Client: The target is a DUF1579 domain-containing protein from Cysteiniphilum, possibly just one domain of it: MNRIDLCQALTGEWIGSWGDHSNVRLDIYVIDTMFDGFYYIDEHKVQFQGTIIEDTDHARIYFNPPMAPDSGGWFYYDSKVLEVYCKDRRSTFHKTK

My starting design is a 92-residue minibinder: SSSSKGLSPETKKQKKYYIKRFKKLKKEVKDYLKNSGVKNPEVIFNLNFIVEQSDRLINELKYSDDIDIEWVKSLYKRYKALAATLVKRAKQ

Here is the predicted structure of the unmutated complex.
């Protein structure tokens, strides 16, 4: 996937679950190899930012401090799925717009 | 302006400061896109998106009660550095 297509595919609104919380929203904004955004759990808005490393089948994402150092994710090019982890918890997000 | 009622004076000052910094960055990037003759489509795309996201962040600074100023400061530095990197990349 070229970088413009990756930025366009990953930028947007993502919905998934996190633990017992359903309809967790991520708003992601990608510029070149960096991103920032917000996630929303139970009306709590939390800011994040990070970097992207492109690979063959996916892009790996890494969150910058103060986000937990054991957090990151994978955006899979073919399925258009975003998997996010923090420590031993994982969840899958799907783009809605 | 009124959405920040109850914020500390320092937080209000920092919000105004970073609104001004993002407006300046936006103007500089727009001026570069207009005047430079840049042709690289990846550079053009990402510089335009910096302008668009600067507008989003200005709106967050104006209207959000819960924005973290240290997060904004870090992000501004990354946007400014990225703009400089993209300009350097375009000089071919």
């Amino acid at each position: 996937m070229n970088r413009i297509d990756l930025c366009q595919a990953l930028t947007g609104e993502w919905i998934g679950s996190w633990g017992d919380h359903s309809n967790v929203r991520l708003d992601i904004y990608v510029i070149d190899t960096m991103f920032d955004g917000f996630y929303y759990i139970d009306e709590h808005k939390v800011q994040f930012q990070g970097t992207i490393i492109e690979d063959t089948d996916h892009a790996r994402i890494y969150f910058n401090p103060p986000m937990a150092p054991d957090s990151g994710g994978w955006f899979y090019y073919d399925s258009k799925v975003l998997e996010v982890y923090c420590k031993d918890r994982r969840s899958t997000f799907h783009k809605t717009k | 302006s009124s959405s920040s009622k109850g914020l500390s004076p320092e937080t209000k000052k920092q919000k105004k400061y970073y609104i001004k910094r993002f407006k300046k960055l936006k103007k500089e990037v727009k001026d570069y896109l207009k005047n430079s003759g840049v042709k690289n489509p990846e550079v053009i795309f990402n510089l335009n998106f910096i302008v668009e996201q600067s507008d989003r962040l200005i709106n967050e600074l104006k209207y959000s009660d819960d924005i973290d100023i240290e997060w904004v400061k870090s992000l501004y530095k990354r946007y400014k550095a990225l703009a400089a990197t993209l300009v350097k990349r375009a000089k071919q």

How does it sit?

Consultant: Its second and third helices lie across the target's strands, around Y29, I31, D36, F38 and Q49. Binder F45 reaches a target helix, while charged side chains pair up around the edges. All structures and binding effects here are computed, and only experiments could confirm them.

Client: Binder E42 forms a salt bridge with target R3, N46 hydrogen-bonds to target D32's backbone, and R78 to target Q49 and G50. Weaker or stronger in the predictions: the binder with E42W, N46M and R78P?

Consultant: Much weaker, with no reliable bound arrangement, so the start remains the baseline, our best so far. Proline may disrupt the third helix, but the other mutations also remove polar partners, and I can't divide the blame.

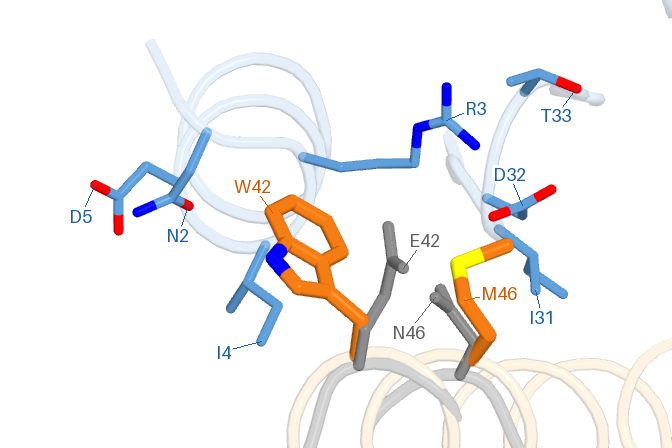
E42W and N46M overlaid on the baseline pose near target R3, I4 and D32, with old side chains gray, new ones orange and target residues blue. These views use one predicted model apiece and draw its polar contacts as dashes; the text goes by what most predictions agree on, which may be fewer bonds.

Client: Binder R56 pairs with target D36, L75 rests against target D36 and Q49, and R78 against target M34. True or false: R56D, L75M and R78Y would boost predicted affinity.

Consultant: False; predicted affinity falls sharply, and no convincing complex emerges. Aspartate might repel target D36, though this mutant doesn't isolate that effect.

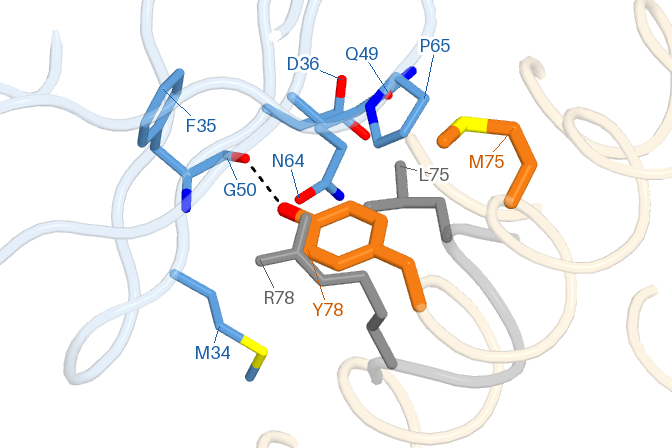
R78Y and L75M near target M34, D36 and Q49.

Client: Binder E60 lies against target F38 and forms a salt bridge with target K45. Following E60W, how does modelled binding compare with the baseline?

Consultant: It is predicted to bind far worse, with its placement uncertain. Tryptophan cannot supply the negative charge, and its bulk may fit poorly here.

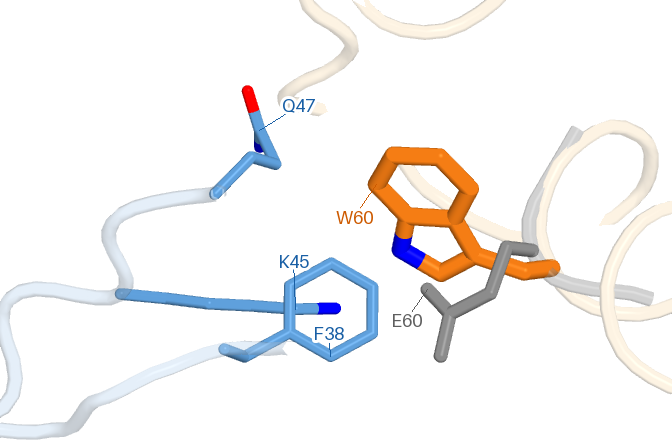
E60W overlaid on the baseline pose beside target F38, K45 and Q47.

Client: Binder Q53 sits against target Y29 and I31. Any predicted binding penalty from Q53H?

Consultant: None; it's a predicted bonus, and this mutant becomes the baseline. Histidine touches the same residues, while binder F49 loses target T11 and V30, and binder R78 no longer packs against target G50. The contacts don't explain the gain, though a flat ring may suit this aromatic and aliphatic patch.

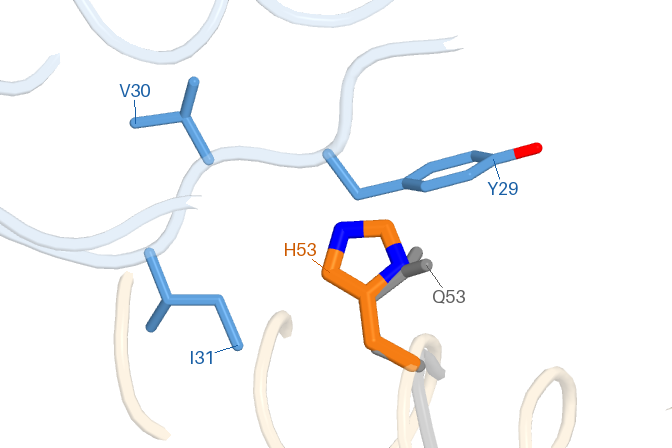
Q53H beside target Y29, V30 and I31.

Client: Binder L75 nestles against target D36 and Q49. Is L75F likely to harm binding?

Consultant: Yes, likely very harmful; the binder has no dependable placement. Both side chains are hydrophobic, so I suspect shape: a rigid ring may not fit where leucine does.

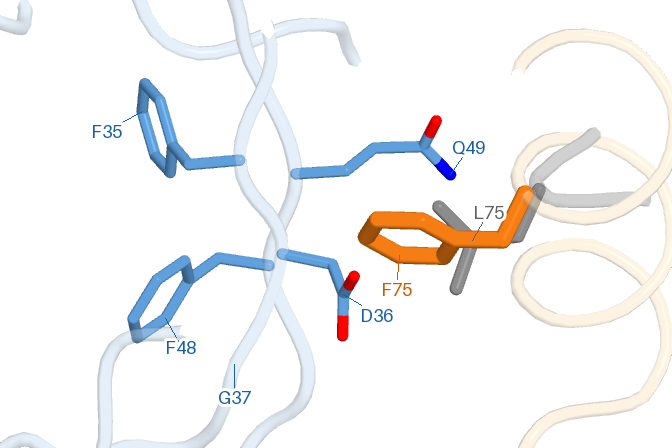
L75F overlaid on the baseline pose near target D36, G37 and Q49.

Client: Besides pairing with target D36, binder R56 leans on target Y29. How would modelled binding shift with R56H?

Consultant: It would likely weaken. Histidine touches target Y29 and F38, but the salt bridge goes, as do backbone hydrogen bonds to target Q47 and Q49. Ring contact apparently can't replace arginine's reach and charge.

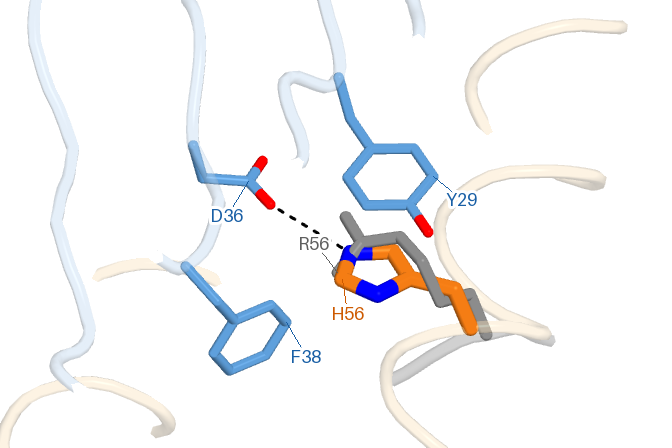
R56H among target Y29, D36 and F38.

Client: Binder R89 forms a salt bridge with target D32 but sits near the similarly positive target R3. Is R89I predicted to be weaker or stronger?

Consultant: Much weaker, by prediction. Isoleucine makes no lasting contact, and binder E42 and N46 lose their packing on target I4 and I31, respectively. The attraction to target D32 seems to outweigh any repulsion from R3.

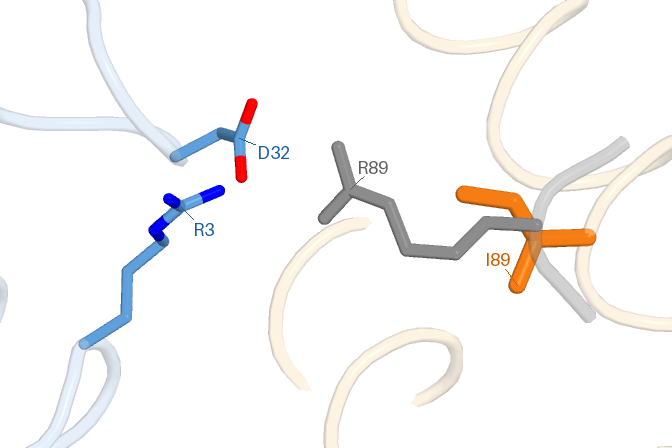
R89I near target R3 and D32.

Client: Back to binder E60, which touches target F38 and pairs with K45. True or false: E60I would raise predicted affinity.

Consultant: False; it goes down in the model. Isoleucine still touches target F38, and binder D66 takes over the salt bridge to target K45 while losing its backbone hydrogen bond to target Q47. With tryptophan also scoring poorly, hydrophobic contact seems an inadequate substitute for glutamate.

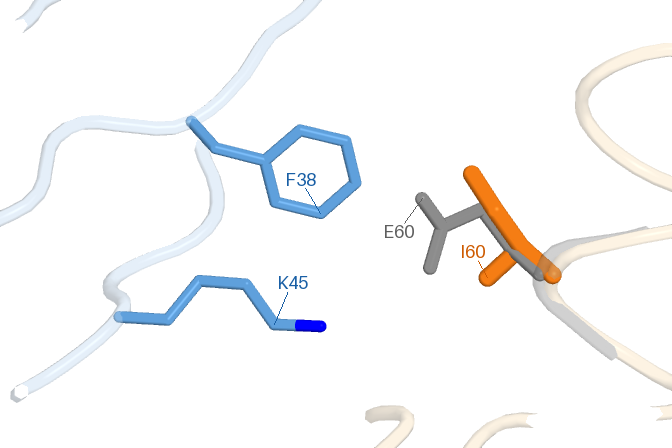
E60I beside target F38 and K45.

Client: Binder N46 and L82 both touch target I31 and D32, and R56 pairs with target D36. Following N46Y, R56Y and L82M, how does predicted binding compare?

Consultant: It is expected to be far worse than the baseline's, and the complex is unresolved. Losing arginine's charge probably contributes, and tyrosine might crowd position 46, but neither is tested separately here.

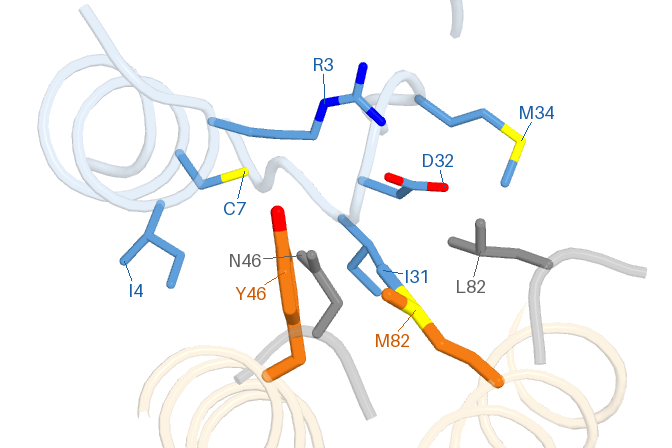
N46Y and L82M near target I31, D32 and M34.

Client: Binder S1 has no regular target contact, E42 pairs with target R3, and L82 touches target I31, D32 and M34. Any computed binding penalty from S1F, E42D and L82F?

Consultant: Yes, a large predicted penalty. Binder F1 stays off the interface, D42 touches target I4 without the salt bridge, and F82 loses target M34. Binder N46 also lets go of target I31 and D32. A shorter acid and a bulkier hydrophobe could each unsettle this corner.

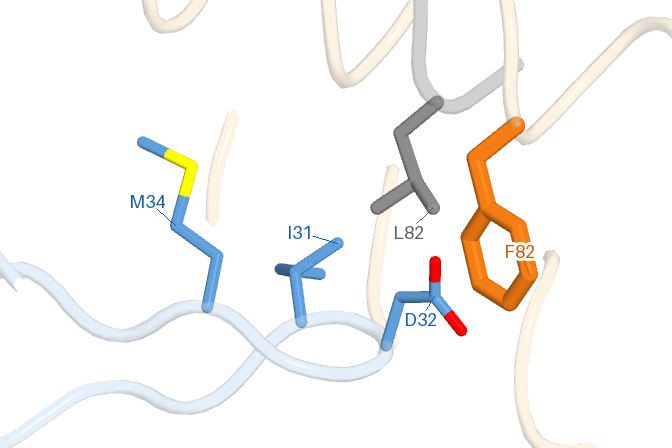
L82F beside target I31, D32 and M34.

Client: Binder W71 spreads over target D36, F38 and Q47 through Q49, S74 hydrogen-bonds to target Q49, and E42 pairs with target R3. Are E42R, W71N and S74T likely to be harmful to binding?

Consultant: Yes, likely severely. Binder N71 hydrogen-bonds to target Q47 and Q49 but loses D36, F38 and F48. Binder T74 only rests against target Q49, R42 has no salt bridge, and N46 again disengages. Lost aromatic coverage and the reversed charge are both plausible causes.

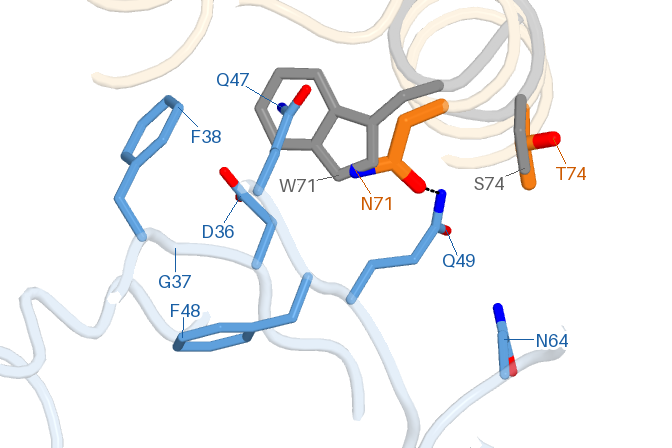
W71N and S74T near target F38, Q47, F48 and Q49.

Client: Binder E42 and E60 pair with target R3 and K45, respectively, and D68's backbone hydrogen-bonds to target Q47. How would predicted binding shift with E42K, E60D and D68N?

Consultant: It would likely weaken greatly; the model finds no trustworthy fit. Lysine may repel target R3, and aspartate may fall short of target K45, though their effects can't be separated.

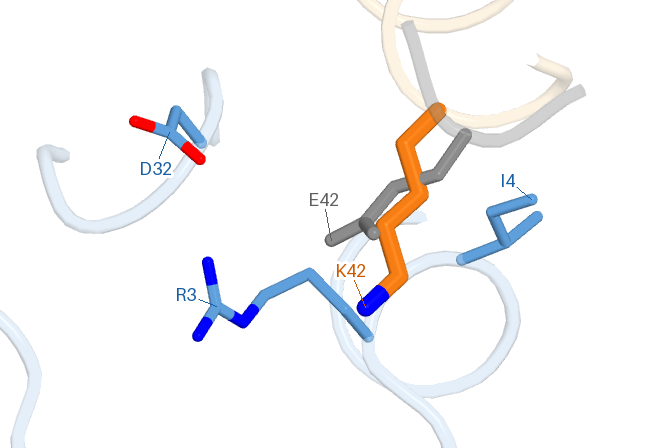
E42K near target R3, I4 and D32.

Client: Binder R56 again, with its contacts to target Y29 and D36. Weaker or stronger in the model: R56N?

Consultant: Weaker, as modelled. Asparagine only grazes target Y29 and loses the salt bridge, while backbone hydrogen bonds to target Q47 and Q49 disappear. As with histidine, this suggests the position needs a long, positive side chain.

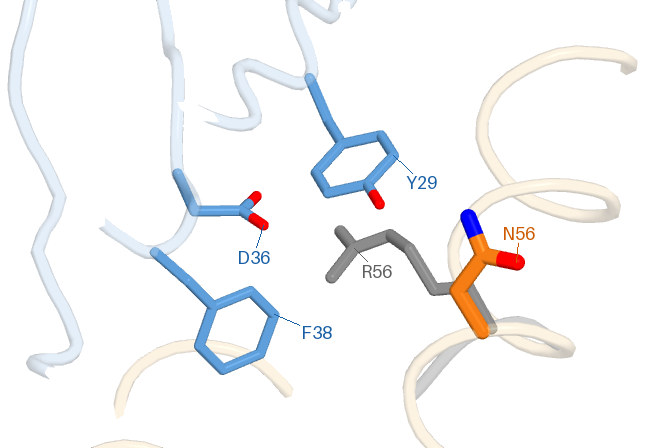
R56N near target Y29, D36 and F38.

Client: Binder N46 hydrogen-bonds to target D32's backbone, R56 pairs with target D36, and S74 hydrogen-bonds to target Q49. True or false: N46W, R56Y and S74L would improve predicted affinity.

Consultant: False; expected affinity drops steeply, without a credible docked structure. Each mutation replaces a polar partner with something more hydrophobic, so the losses may add up.

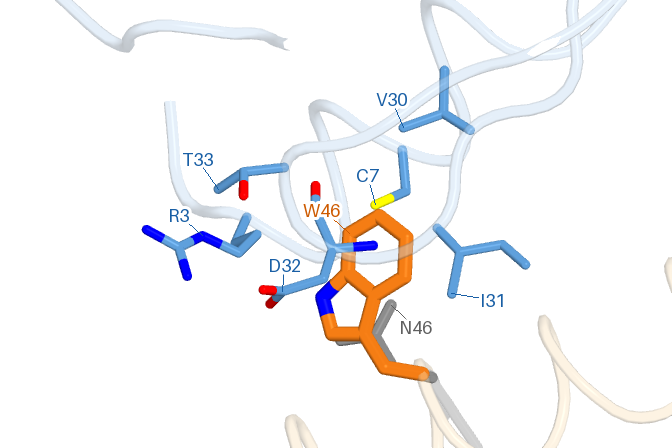
N46W overlaid on the baseline pose near target V30, I31 and D32.

Client: Binder H53 lies against target Y29 and I31. Following H53K, how does computed binding compare with the baseline?

Consultant: It is predicted to bind far worse, and its position is unclear. Glutamine is workable here and histidine better, so this largely nonpolar patch may resist a fully charged side chain.

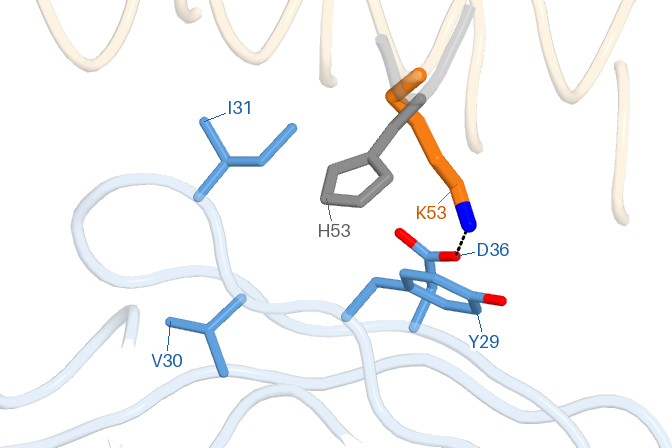
H53K near target Y29, I31 and D36.

Client: Binder K26, in the first helix, has no persistent target contact. I67, in a loop, just brushes target Q47, and R78 touches target M34 and hydrogen-bonds to Q49 and G50's backbone. Any predicted binding penalty from K26A, I67L and R78Q?

Consultant: None; the prediction is a gain, and this mutant becomes the baseline. Binder L67 settles against target F38 and Q47, Q78 keeps target M34 and Q49 but not G50, and A26 stays clear. Binder H53 gains a hydrogen bond to target V30's backbone and F49 touches target C7, though binder D68 and W71 lose backbone hydrogen bonds to target Q47 and Q49. Better loop packing may help, but no mutation can take the credit alone.

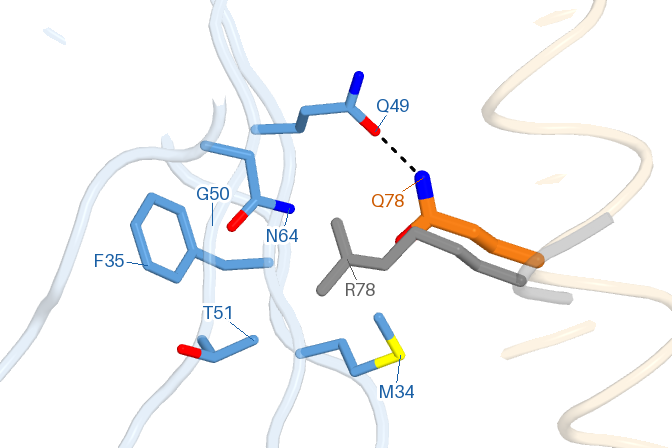
R78Q near target M34, Q49 and G50.

Client: Binder F45 sits on target I4, C7 and Q8, F49 touches target C7, and N46 hydrogen-bonds to target D32's backbone. Are F45Y, N46V and F49Y likely to harm binding?

Consultant: Yes, likely a great deal; no well-defined complex is predicted. The added hydroxyls may be awkward to bury, and valine's side chain cannot hydrogen-bond. Any of these could be responsible.

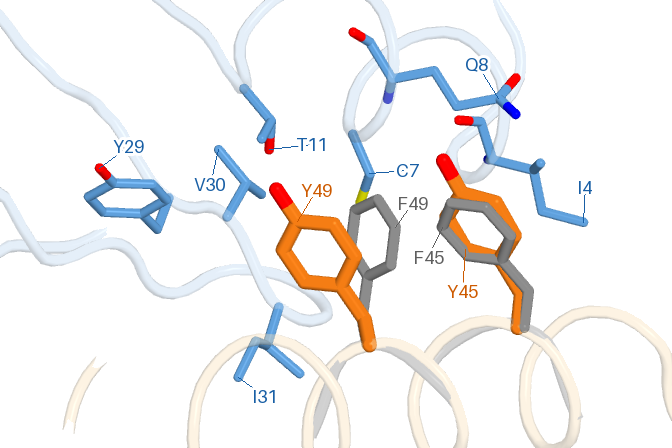
F49Y and F45Y overlaid on the baseline pose near target I4, C7, Q8 and T11.

Client: How would predicted binding shift with F45D alone, replacing the ring that covers target I4, C7 and Q8?

Consultant: It would likely weaken drastically, with no reliable placement. A short, charged side chain probably leaves that hydrophobic surface uncovered and is costly to bury.

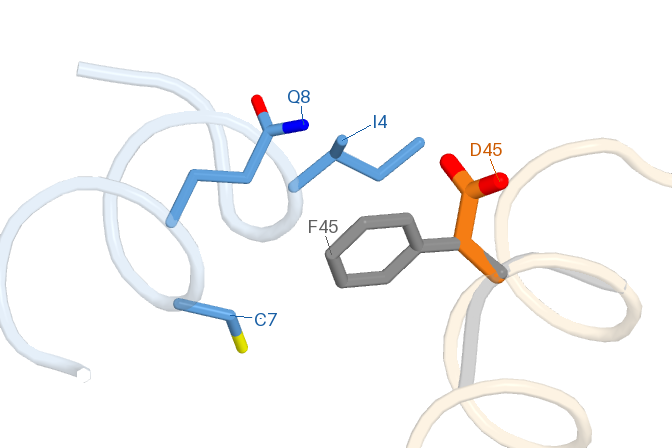
F45D overlaid on the baseline pose beside target I4, C7 and Q8.

Client: Which design comes out best?

Consultant: The one carrying K26A, Q53H, I67L and R78Q, which is predicted to bind far better than the start, with a confidently modelled interface: SSSSKGLSPETKKQKKYYIKRFKKLAKEVKDYLKNSGVKNPEVIFNLNFIVEHSDRLINELKYSDDLDIEWVKSLYKQYKALAATLVKRAKQ

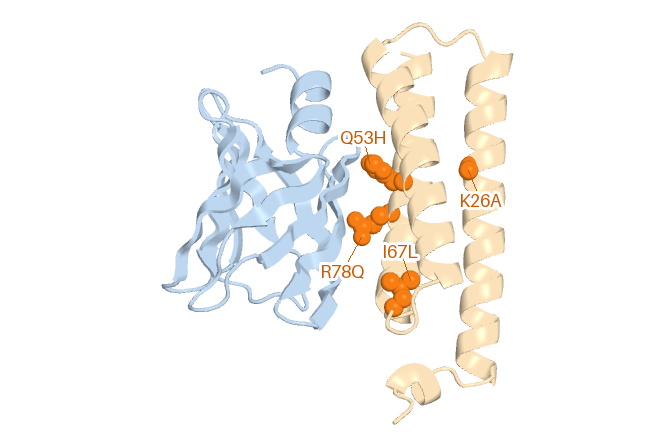
The whole final complex, with the target pale blue, the binder pale orange and side chains that differ from the start as orange spheres.

Client: So what does this target want from a binder?

Consultant: The predictions favor close-fitting contacts bordered by matched charges. Single mutations support binder F45 against the target's helix, H53 over target Y29 and I31, and L75 against target D36 and Q49. They also support binder R56, E60 and R89 opposite target D36, K45 and D32, respectively.

Evidence from combined mutations is less certain. It favors binder E42 facing target R3, a small hydrogen-bonding N46 at target D32's backbone, and the broad ring of W71 across the strands. Binder F49, L67 and L82 add hydrophobic packing, while S74 and Q78 hydrogen-bond to target Q49.

The predictions argue against aspartate at binder position 45, lysine at 53, phenylalanine at 75, and trading salt-bridge partners for neutral side chains, even ones that still touch the target.